# Nanobody variants against Enhancer of rudimentary homolog

The target is Enhancer of rudimentary homolog from Mesangiospermae.

Target sequence: MAGRHTIILMQPSQNRASRTFMDYNSINHALDGICGLYERKIRDINPMVPNITYDISDLYNFIDGLADISALVFDHSIQAFLPYDRQWIKQKLFQHLKKLSQR

Starting nanobody, numbered sequentially rather than by an antibody scheme: QVQLVESGGGLVQPGGSLRLSCAASGFTLSDYYMTWVRQAPGKGPEWIADISPEGISFRDDSTKGRFTISRDNAKNTLYLQMTSLKPEDTALYYCTAAKSYFGGSDDDPEYRGPGTQVTVSS

Predicted starting complex, target first:
């Protein structure tokens, strides 16, 4: 599989010790991983509600609440990771979820 | 043997409501991401909504809140509540199941039902 290896760098709080990373085989897997983090948070906050719905603005609020987030995406043509910022991640999340809704 | 079977479609007037069901047999829905998809004649498939195993769904603003996905894992069934139906909602509606948004094949679900027809017409 010729996926683009993707690393998400994240700092959830202002405490620099909270920095972590998550490693994925492709951009699409990384975007699912980010959605999964948010969905786990919603479930943890609302353990007794059987069905919960969110929209893109809810997800953007989650992303904007992180002290920092960025991505490193492997580019096979130059054999190196290229960096992308929070705005790029938000646009990719929107395109990803809209792609599912348009197909 | 494993299958998904949709029901609840039919002919409805504009402004009406329908509740679609998708029942699983031969496997347990509780571990699956479930999706409603529709396809009108001559058009490509259109995602309507999905819902995680834990009952969390993403709402696309394009439906303006008219469609609500839900699941009842105890009944092994997925639902789509449709309201304020319009002629452009006319399509074959089917459900899919996958272990993740990108299962074993990134774009293909593990299971897919044959669909139920919804026709919105005066």
């Amino acid at each position: 599989m010729a996926g683009r290896h993707t690393i998400i760098l994240m700092q959830p709080s202002q405490n620099r010790a909270s920095r972590t990373f998550m490693d994925y085989n492709s951009i699409n897997h990384a975007l699912d991983g980010i959605c999964g983090l948010y969905e786990r948070k919603i479930r943890d906050i609302n353990p007794m509600v059987p069905n919960i719905t969110y929209d893109i603005s809810d997800l953007y609020n989650f992303i904007d609440g992180l002290a920092d987030i960025s991505a490193l995406v492997f580019d096979h043509s130059i054999q190196a990771f290229l960096p992308y910022d929070r705005q790029w991640i938000k646009q990719k999340l929107f395109q990803h979820l809209k792609k599912l809704s348009q197909r | 043997q494993v299958q998904l079977v949709e029901s609840g479609g039919g002919l409805v007037q504009p402004g009406g409501s329908l509740r679609l069901s998708c029942a699983a047999s031969g496997f347990t829905l509780s571990d699956y991401y479930m999706t409603w998809v529709r396809q009108a004649p001559g058009k490509g498939p259109e995602w309507i909504a999905d819902i995680s195993p834990e009952g969390i769904s993403f709402r696309d603003d394009s439906t303006k809140g008219r469609f609500t996905i839900s699941r009842d894992n105890a009944k092994n069934t997925l639902y789509l509540q449709m309201t304020s139906l319009k002629p452009e909602d006319t399509a074959l509606y089917y459900c899919t199941a996958a272990k993740s948004y990108f299962g074993g094949s990134d774009d293909d679900p593990e299971y897919r039902g044959p669909g139920t027809q919804v026709t919105v017409s005066s």

All structures and outcomes here are computational predictions, and none has been confirmed by experiment.

## S52T, I56V and S57I

This variant puts S52T, I56V and S57I into the binder's CDR2, and predicted affinity decreases relative to the starting design. Neither design can be placed reliably on the target, so contacts cannot explain the drop. The starting design stays.

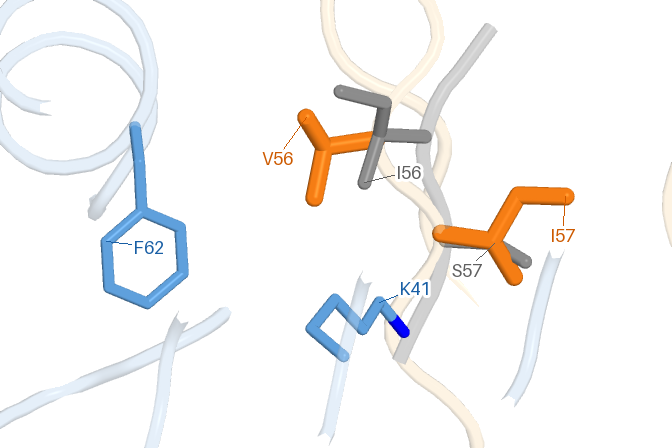
I56V and S57I near target K41 and F62, with the old binder laid onto the new pose, old side chains in gray, new ones in orange and target residues in blue. Dashes in these pictures mark polar contacts in a single prediction; only those that persist from model to model count as bonds in the text.

## R59A, Y101A and D107R

Together, R59A, Y101A and D107R appear to have little effect on predicted binding. The binder's placement is uncertain before and after, so this says little about what these side chains could do in a formed interface. The mutations are not kept.

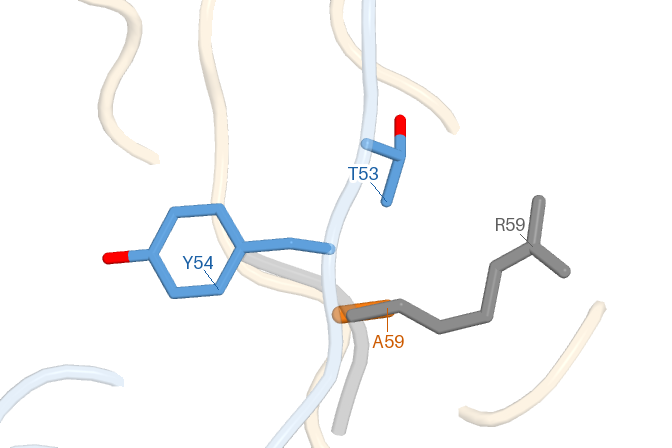
R59A beside target T53 and Y54.

## F58E, D106P and D107L

Let's talk about F58E, D106P and D107L. The combination hurts predicted binding and is set aside. There is still no dependable binding mode from which to read a cause.

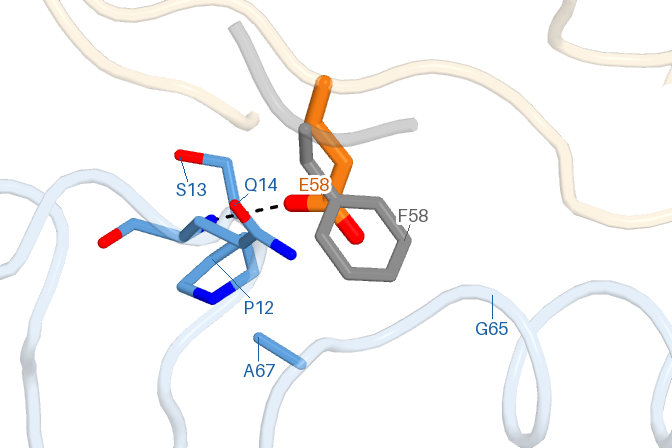
F58E with target P12, S13, Q14, G65 and A67, the old binder overlaid on the new pose.

## S52N, E54R and G55D

By the model's reckoning, the variant with S52N, E54R and G55D is a weaker binder than the starting design. Rearranging the charges in CDR2 leaves the complex unresolved, and the starting design remains the base.

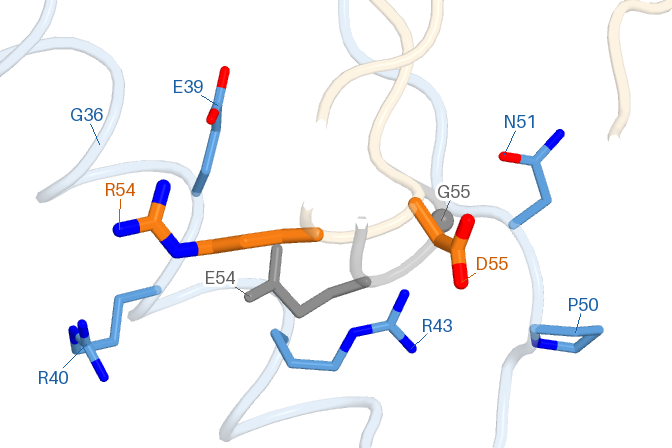
G55D and E54R near target E39, R40, R43, P50 and N51.

## F58L, Y101R and F102N

Once F58L, Y101R and F102N are introduced, the nanobody is predicted to bind far more tightly, and this becomes the best design so far. A defined interface appears. Binder L58 rests against target Y54, D55, I56 and L97. In CDR3, R101 forms a salt bridge with target E39 and also touches target L97, while binder N102 finds no lasting partner.

Leucine may fit this largely hydrophobic patch better than phenylalanine, and arginine supplies a positive charge that tyrosine lacks. The three mutations arrive together, so none can take sole credit.

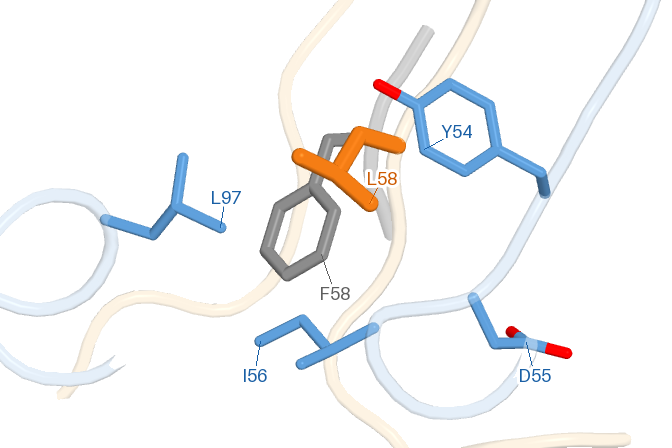
F58L with target Y54, D55, I56 and L97.

## G55Y and N102L

With G55Y and N102L on the binder, predicted affinity roughly matches the best design so far. Where binder G55 only grazes the target's P50–I52 stretch, Y55 lies against N51 and makes a main-chain hydrogen bond with I52. Binder L102 reaches target L31, D32, H96 and L97.

The added contacts bring no clear benefit, perhaps partly because binder I56 loses target R43. Neither mutation is carried forward.

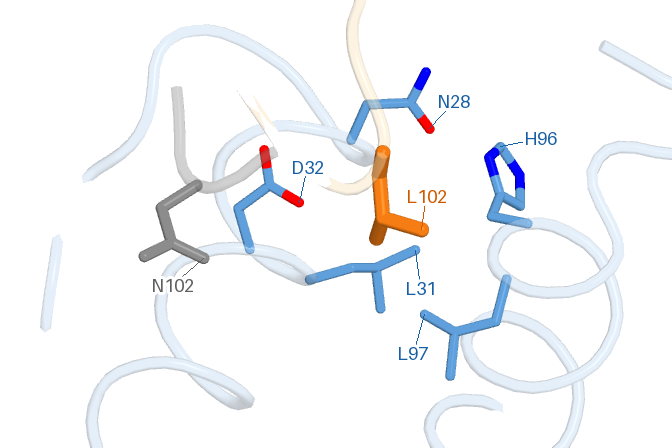
N102L among target N28, L31, D32, H96 and L97, the old binder overlaid on the new pose.

## R59W and G103D

R59W with G103D appears to impair predicted binding severely, and the pair is rejected. The variant no longer docks convincingly. Binder R59 normally forms a salt bridge with target D55 and pairs its backbone with target Y54 and I56, whereas binder G103 has no steady partner. Losing the salt bridge is a plausible cause, though the new aspartate may also disturb CDR3.

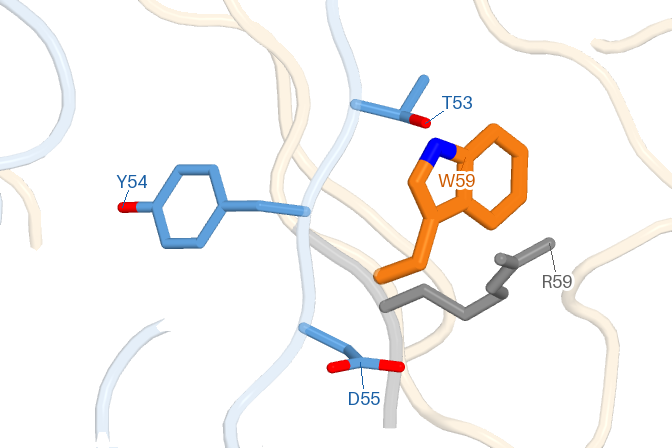
R59W beside target T53, Y54 and D55.

## I56N, L58G and G104L

Consider I56N, L58G and G104L. They hurt predicted binding badly and are dropped. Beforehand, binder I56 lies against target E39, R43 and Y54, and binder L58 covers the patch around target I56 and L97. Afterwards, no reliable complex remains. Stripping both hydrophobic side chains probably removes much of CDR2's support, although the mutation at the previously unengaged binder G104 may contribute.

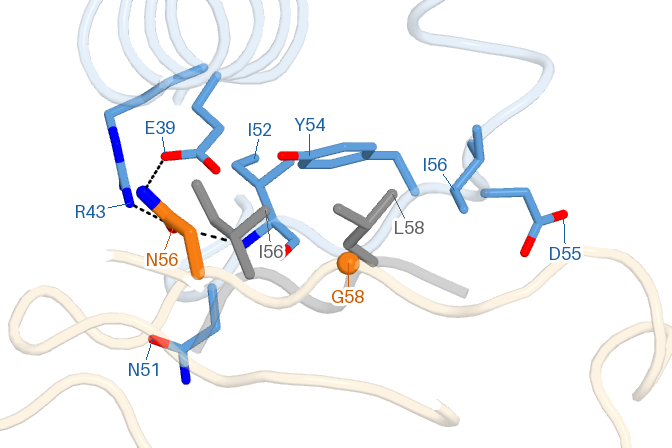
I56N and L58G with target E39, R43, I52, Y54, D55 and I56.

## R59T and N102H

The model rates the variant with R59T and N102H a weaker binder than the best design so far, which stays. Binder T59 retains the contact with target T53 and the backbone pairing with Y54, but loses the salt bridge to target D55 and the backbone bond to target I56. Binder W47 and L58 also lose touch with target I56.

Binder H102 gains target D32 and H96, which seems too little to offset the loosening around position 59.

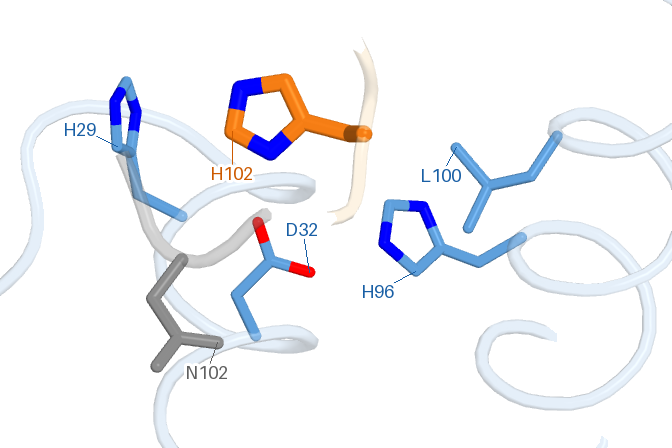
N102H near target H29, D32, H96 and L100, the old binder overlaid on the new pose.

## G55I, S57W and L58W

Once G55I, S57W and L58W are introduced, predicted binding becomes far weaker, and the variant is discarded. It has no trustworthy placement. In the best design so far, binder S57 pairs its backbone with target I52 and Y54, as one strand does beside another. Three bulkier side chains may prevent that close approach.

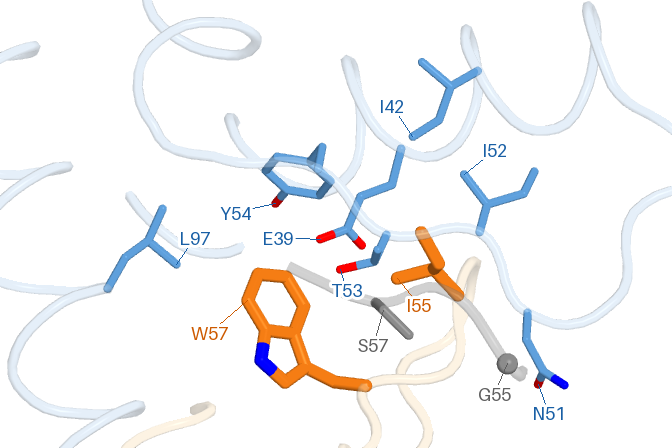
S57W and G55I near target E39, I42, N51, I52, T53 and Y54.

## I56Y, T96S and G104L

This variant carries I56Y, T96S and G104L, and its computed affinity is about level with the best design so far. Binder Y56 keeps target E39 and R43 while trading Y54 for I52, suggesting room for a larger uncharged residue. Binder position 96 only brushes target L100 either way. Binder L104 picks up target K99 and R103, but binder E54 loses its backbone hydrogen bond to target R43. The mutations are not adopted.

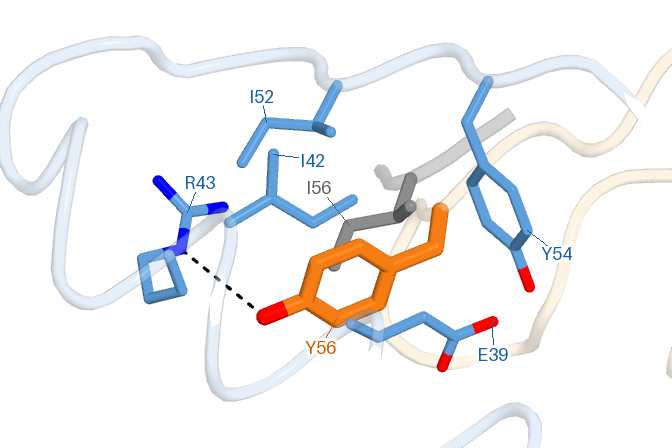
I56Y among target E39, I42, R43, I52 and Y54.

## R59F, N102H and E110Y

R59F, N102H and E110Y appear to impair modelled binding and are left behind. Like threonine, binder F59 holds target T53 and Y54 but gives up the D55 salt bridge and the backbone bond to target I56. Binder W47 and L58 again part from target I56. New contacts from binder H102 to target N28 and H96, and from binder Y110 to target R103, apparently do not compensate.

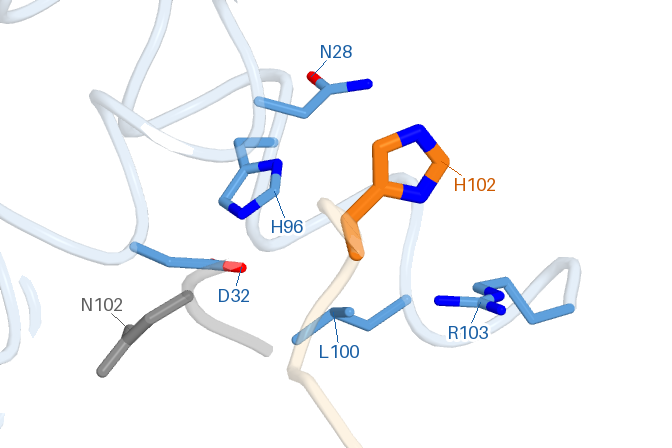
N102H with target N28, D32, H96, L100 and R103, the old binder overlaid on the new pose.

## I56K and E110V

Let's turn to I56K and E110V. They greatly hurt predicted binding and are not kept. Binder K56 still reaches target E39, but its positive charge sits close to target R43, against which the isoleucine packs. Binder E54 also loses its hydrogen bond to that arginine. Repulsion is a likely explanation, though the effect of binder V110, now against target R103, cannot be separated out.

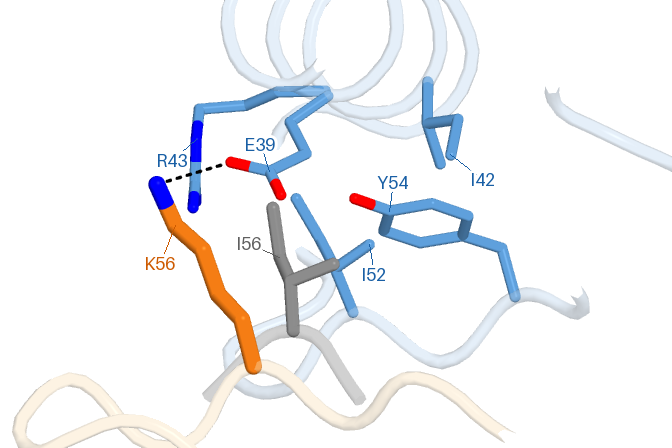
I56K among target E39, I42, R43, I52 and Y54.

## G55T, L58W and R59Y

By the model's reckoning, the variant with G55T, L58W and R59Y binds far more weakly than the best design so far, which stands. The binder shifts on the target. Its T55 gains a backbone hydrogen bond to target R43, but its W58 loses target I56, and its Y59 keeps none of the arginine's contacts. Tryptophan may be too large at 58, compounding the loss of the neighbouring salt bridge.

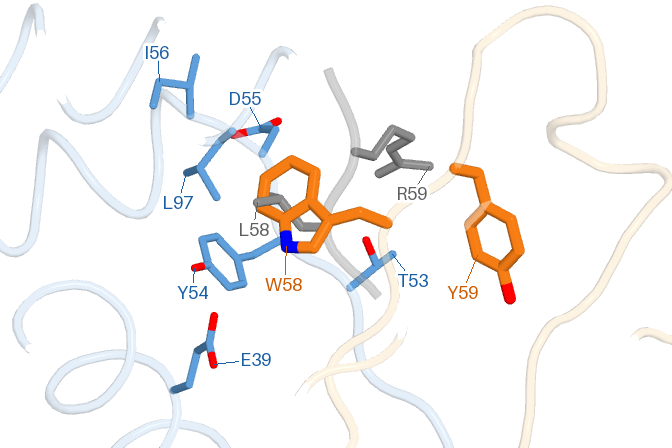
L58W and R59Y with target T53, Y54, D55, I56 and L97.

## I56V, N102F and G103R

With I56V, N102F and G103R in place, the nanobody is predicted to bind more tightly and becomes the best design so far. Unlike the unengaged asparagine, binder F102, a return to the starting residue, nestles against the target's helices at N28, L31, D32, C35, L93, H96 and L97. Binder V56 keeps the isoleucine's partners and adds target I52. Binder R103 makes a backbone hydrogen bond to target N28 and touches L100, though it lies near the like charge of the target's own R103.

Burial of the aromatic ring seems the likeliest source of the gain, but no variant isolates it.

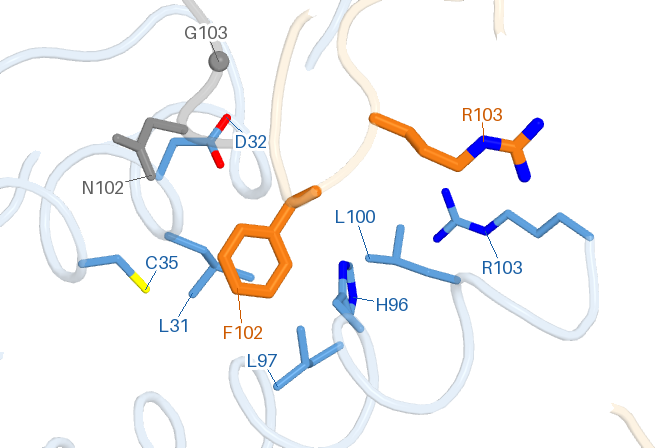
N102F and G103R with target L31, D32, C35, H96, L97, L100 and R103, the old binder overlaid on the new pose.

## G55E, R59H and R103I

With G55E, R59H and R103I on the binder, predicted affinity falls far below the best design so far, which is retained. Binder H59 keeps only the backbone pairing with target Y54. Binder I103 exchanges the arginine's contacts for target H29, and binder E55 skims the target much as glycine does. The loss fits a need for arginine at 59, although the other mutations may share responsibility.

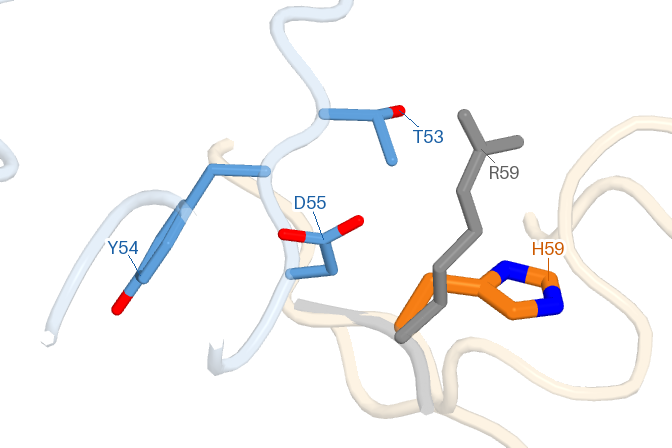
R59H beside target T53, Y54 and D55.

## G55L and V56I

G55L with V56I appears to improve predicted binding, and both are carried forward. Binder L55 rests on target N51 and forms a backbone hydrogen bond with target I52, extending the strand pairing. The restored binder I56 keeps target E39 and Y54 but lacks valine's contacts with R43 and I52.

The new contacts point to leucine. However, tyrosine makes the same ones in the G55Y and N102L variant without a net gain, so side-chain shape or the surrounding residues probably matter too.

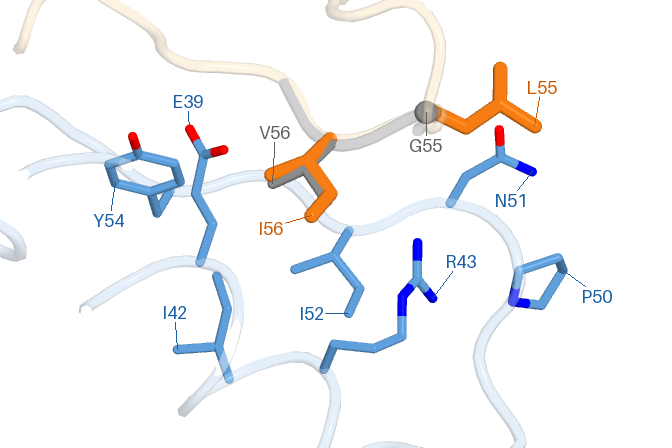
V56I and G55L near target E39, R43, P50, N51, I52 and Y54.

## S57I and L58F

Now take S57I and L58F. They hurt predicted binding and are not adopted. Binder I57 preserves serine's backbone pairing, and binder F58 keeps leucine's partners while adding target L59. The cost seems to fall on their neighbours: binder L55 loses target N51 and I52, and binder R59 loses its salt bridge with target D55. The extra bulk may nudge CDR2 out of alignment.

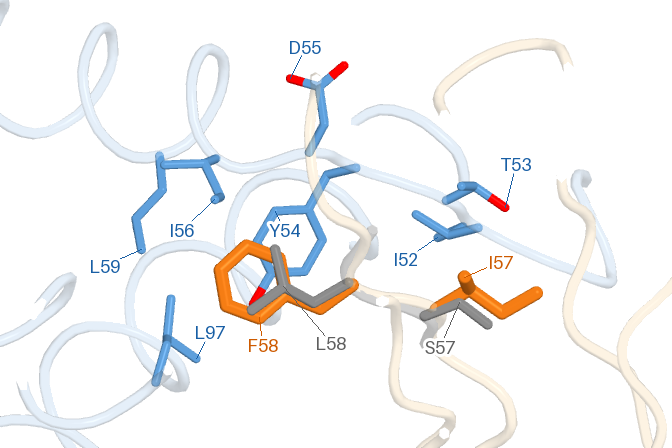
L58F and S57I with target I52, T53, Y54, D55, I56, L59 and L97.

## S57R and G104E

The model judges the variant with S57R and G104E a far weaker binder than the best design so far, so it is set aside. Binder R57 maintains the backbone pairing, touches target N51 and adds a hydrogen bond to target T53. Binder E104 reaches target S26 and N28, where glycine has no steady contact.

Meanwhile, binder L55 loses target N51, and binder F102 loses a backbone hydrogen bond to target N28. The new side chains may displace better interactions, but the contacts do not fully explain so large a drop.

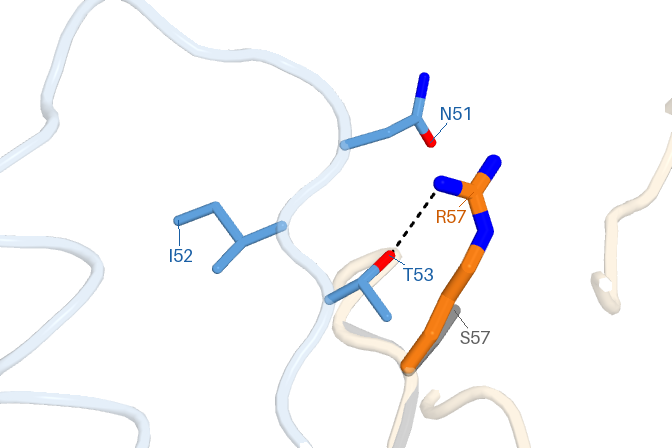
S57R beside target N51, I52 and T53.

## The resulting design: G55L, F58L, Y101R and G103R

The best design overall comes from the G55L and V56I variant: QVQLVESGGGLVQPGGSLRLSCAASGFTLSDYYMTWVRQAPGKGPEWIADISPELISLRDDSTKGRFTISRDNAKNTLYLQMTSLKPEDTALYYCTAAKSRFRGSDDDPEYRGPGTQVTVSS

It differs from the start by G55L, F58L, Y101R and G103R, is predicted to bind far better, and has a confidently modelled interface.

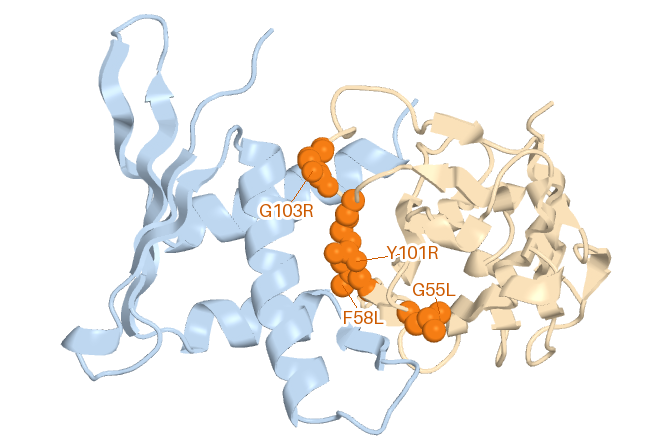
The whole final complex, with the target in pale blue, the binder in pale orange and side chains that differ from the start as orange spheres.

## What this target wants from a binder

The predictions favor a CDR2 that pairs its backbone with the target strand from I52 to D55. Every variant combines mutations, so preferences at single positions remain inferences. Medium-sized aliphatic residues suit binder positions 55, 56 and 58, with leucine, isoleucine and leucine faring best. A small serine suits 57. Arginine at 59 complements target D55, and once the interface is formed, every variant replacing it does worse.

In CDR3, the predictions favor arginine at 101 opposite target E39, and phenylalanine at 102 against the helical surface around target L31, C35, L93 and L97. Arginine at binder 103 is compatible, though its own contribution is unclear. The framework also takes part in the final model. Binder W47 lies against target I56 and L97, binder V37 and P45 meet target S101, binder D61 hydrogen-bonds to target S57, and binder D60 and K64 form salt bridges with target K98 and D55, respectively.

The predictions disfavor lysine at binder 56 beside target R43, bulky residues at 57, and glycine or aromatic residues at 58. Extra contacts from binder 104 or 110 come with no net gain in these variants, so preserving the CDR2 pairing appears more valuable than adding contacts at the rim.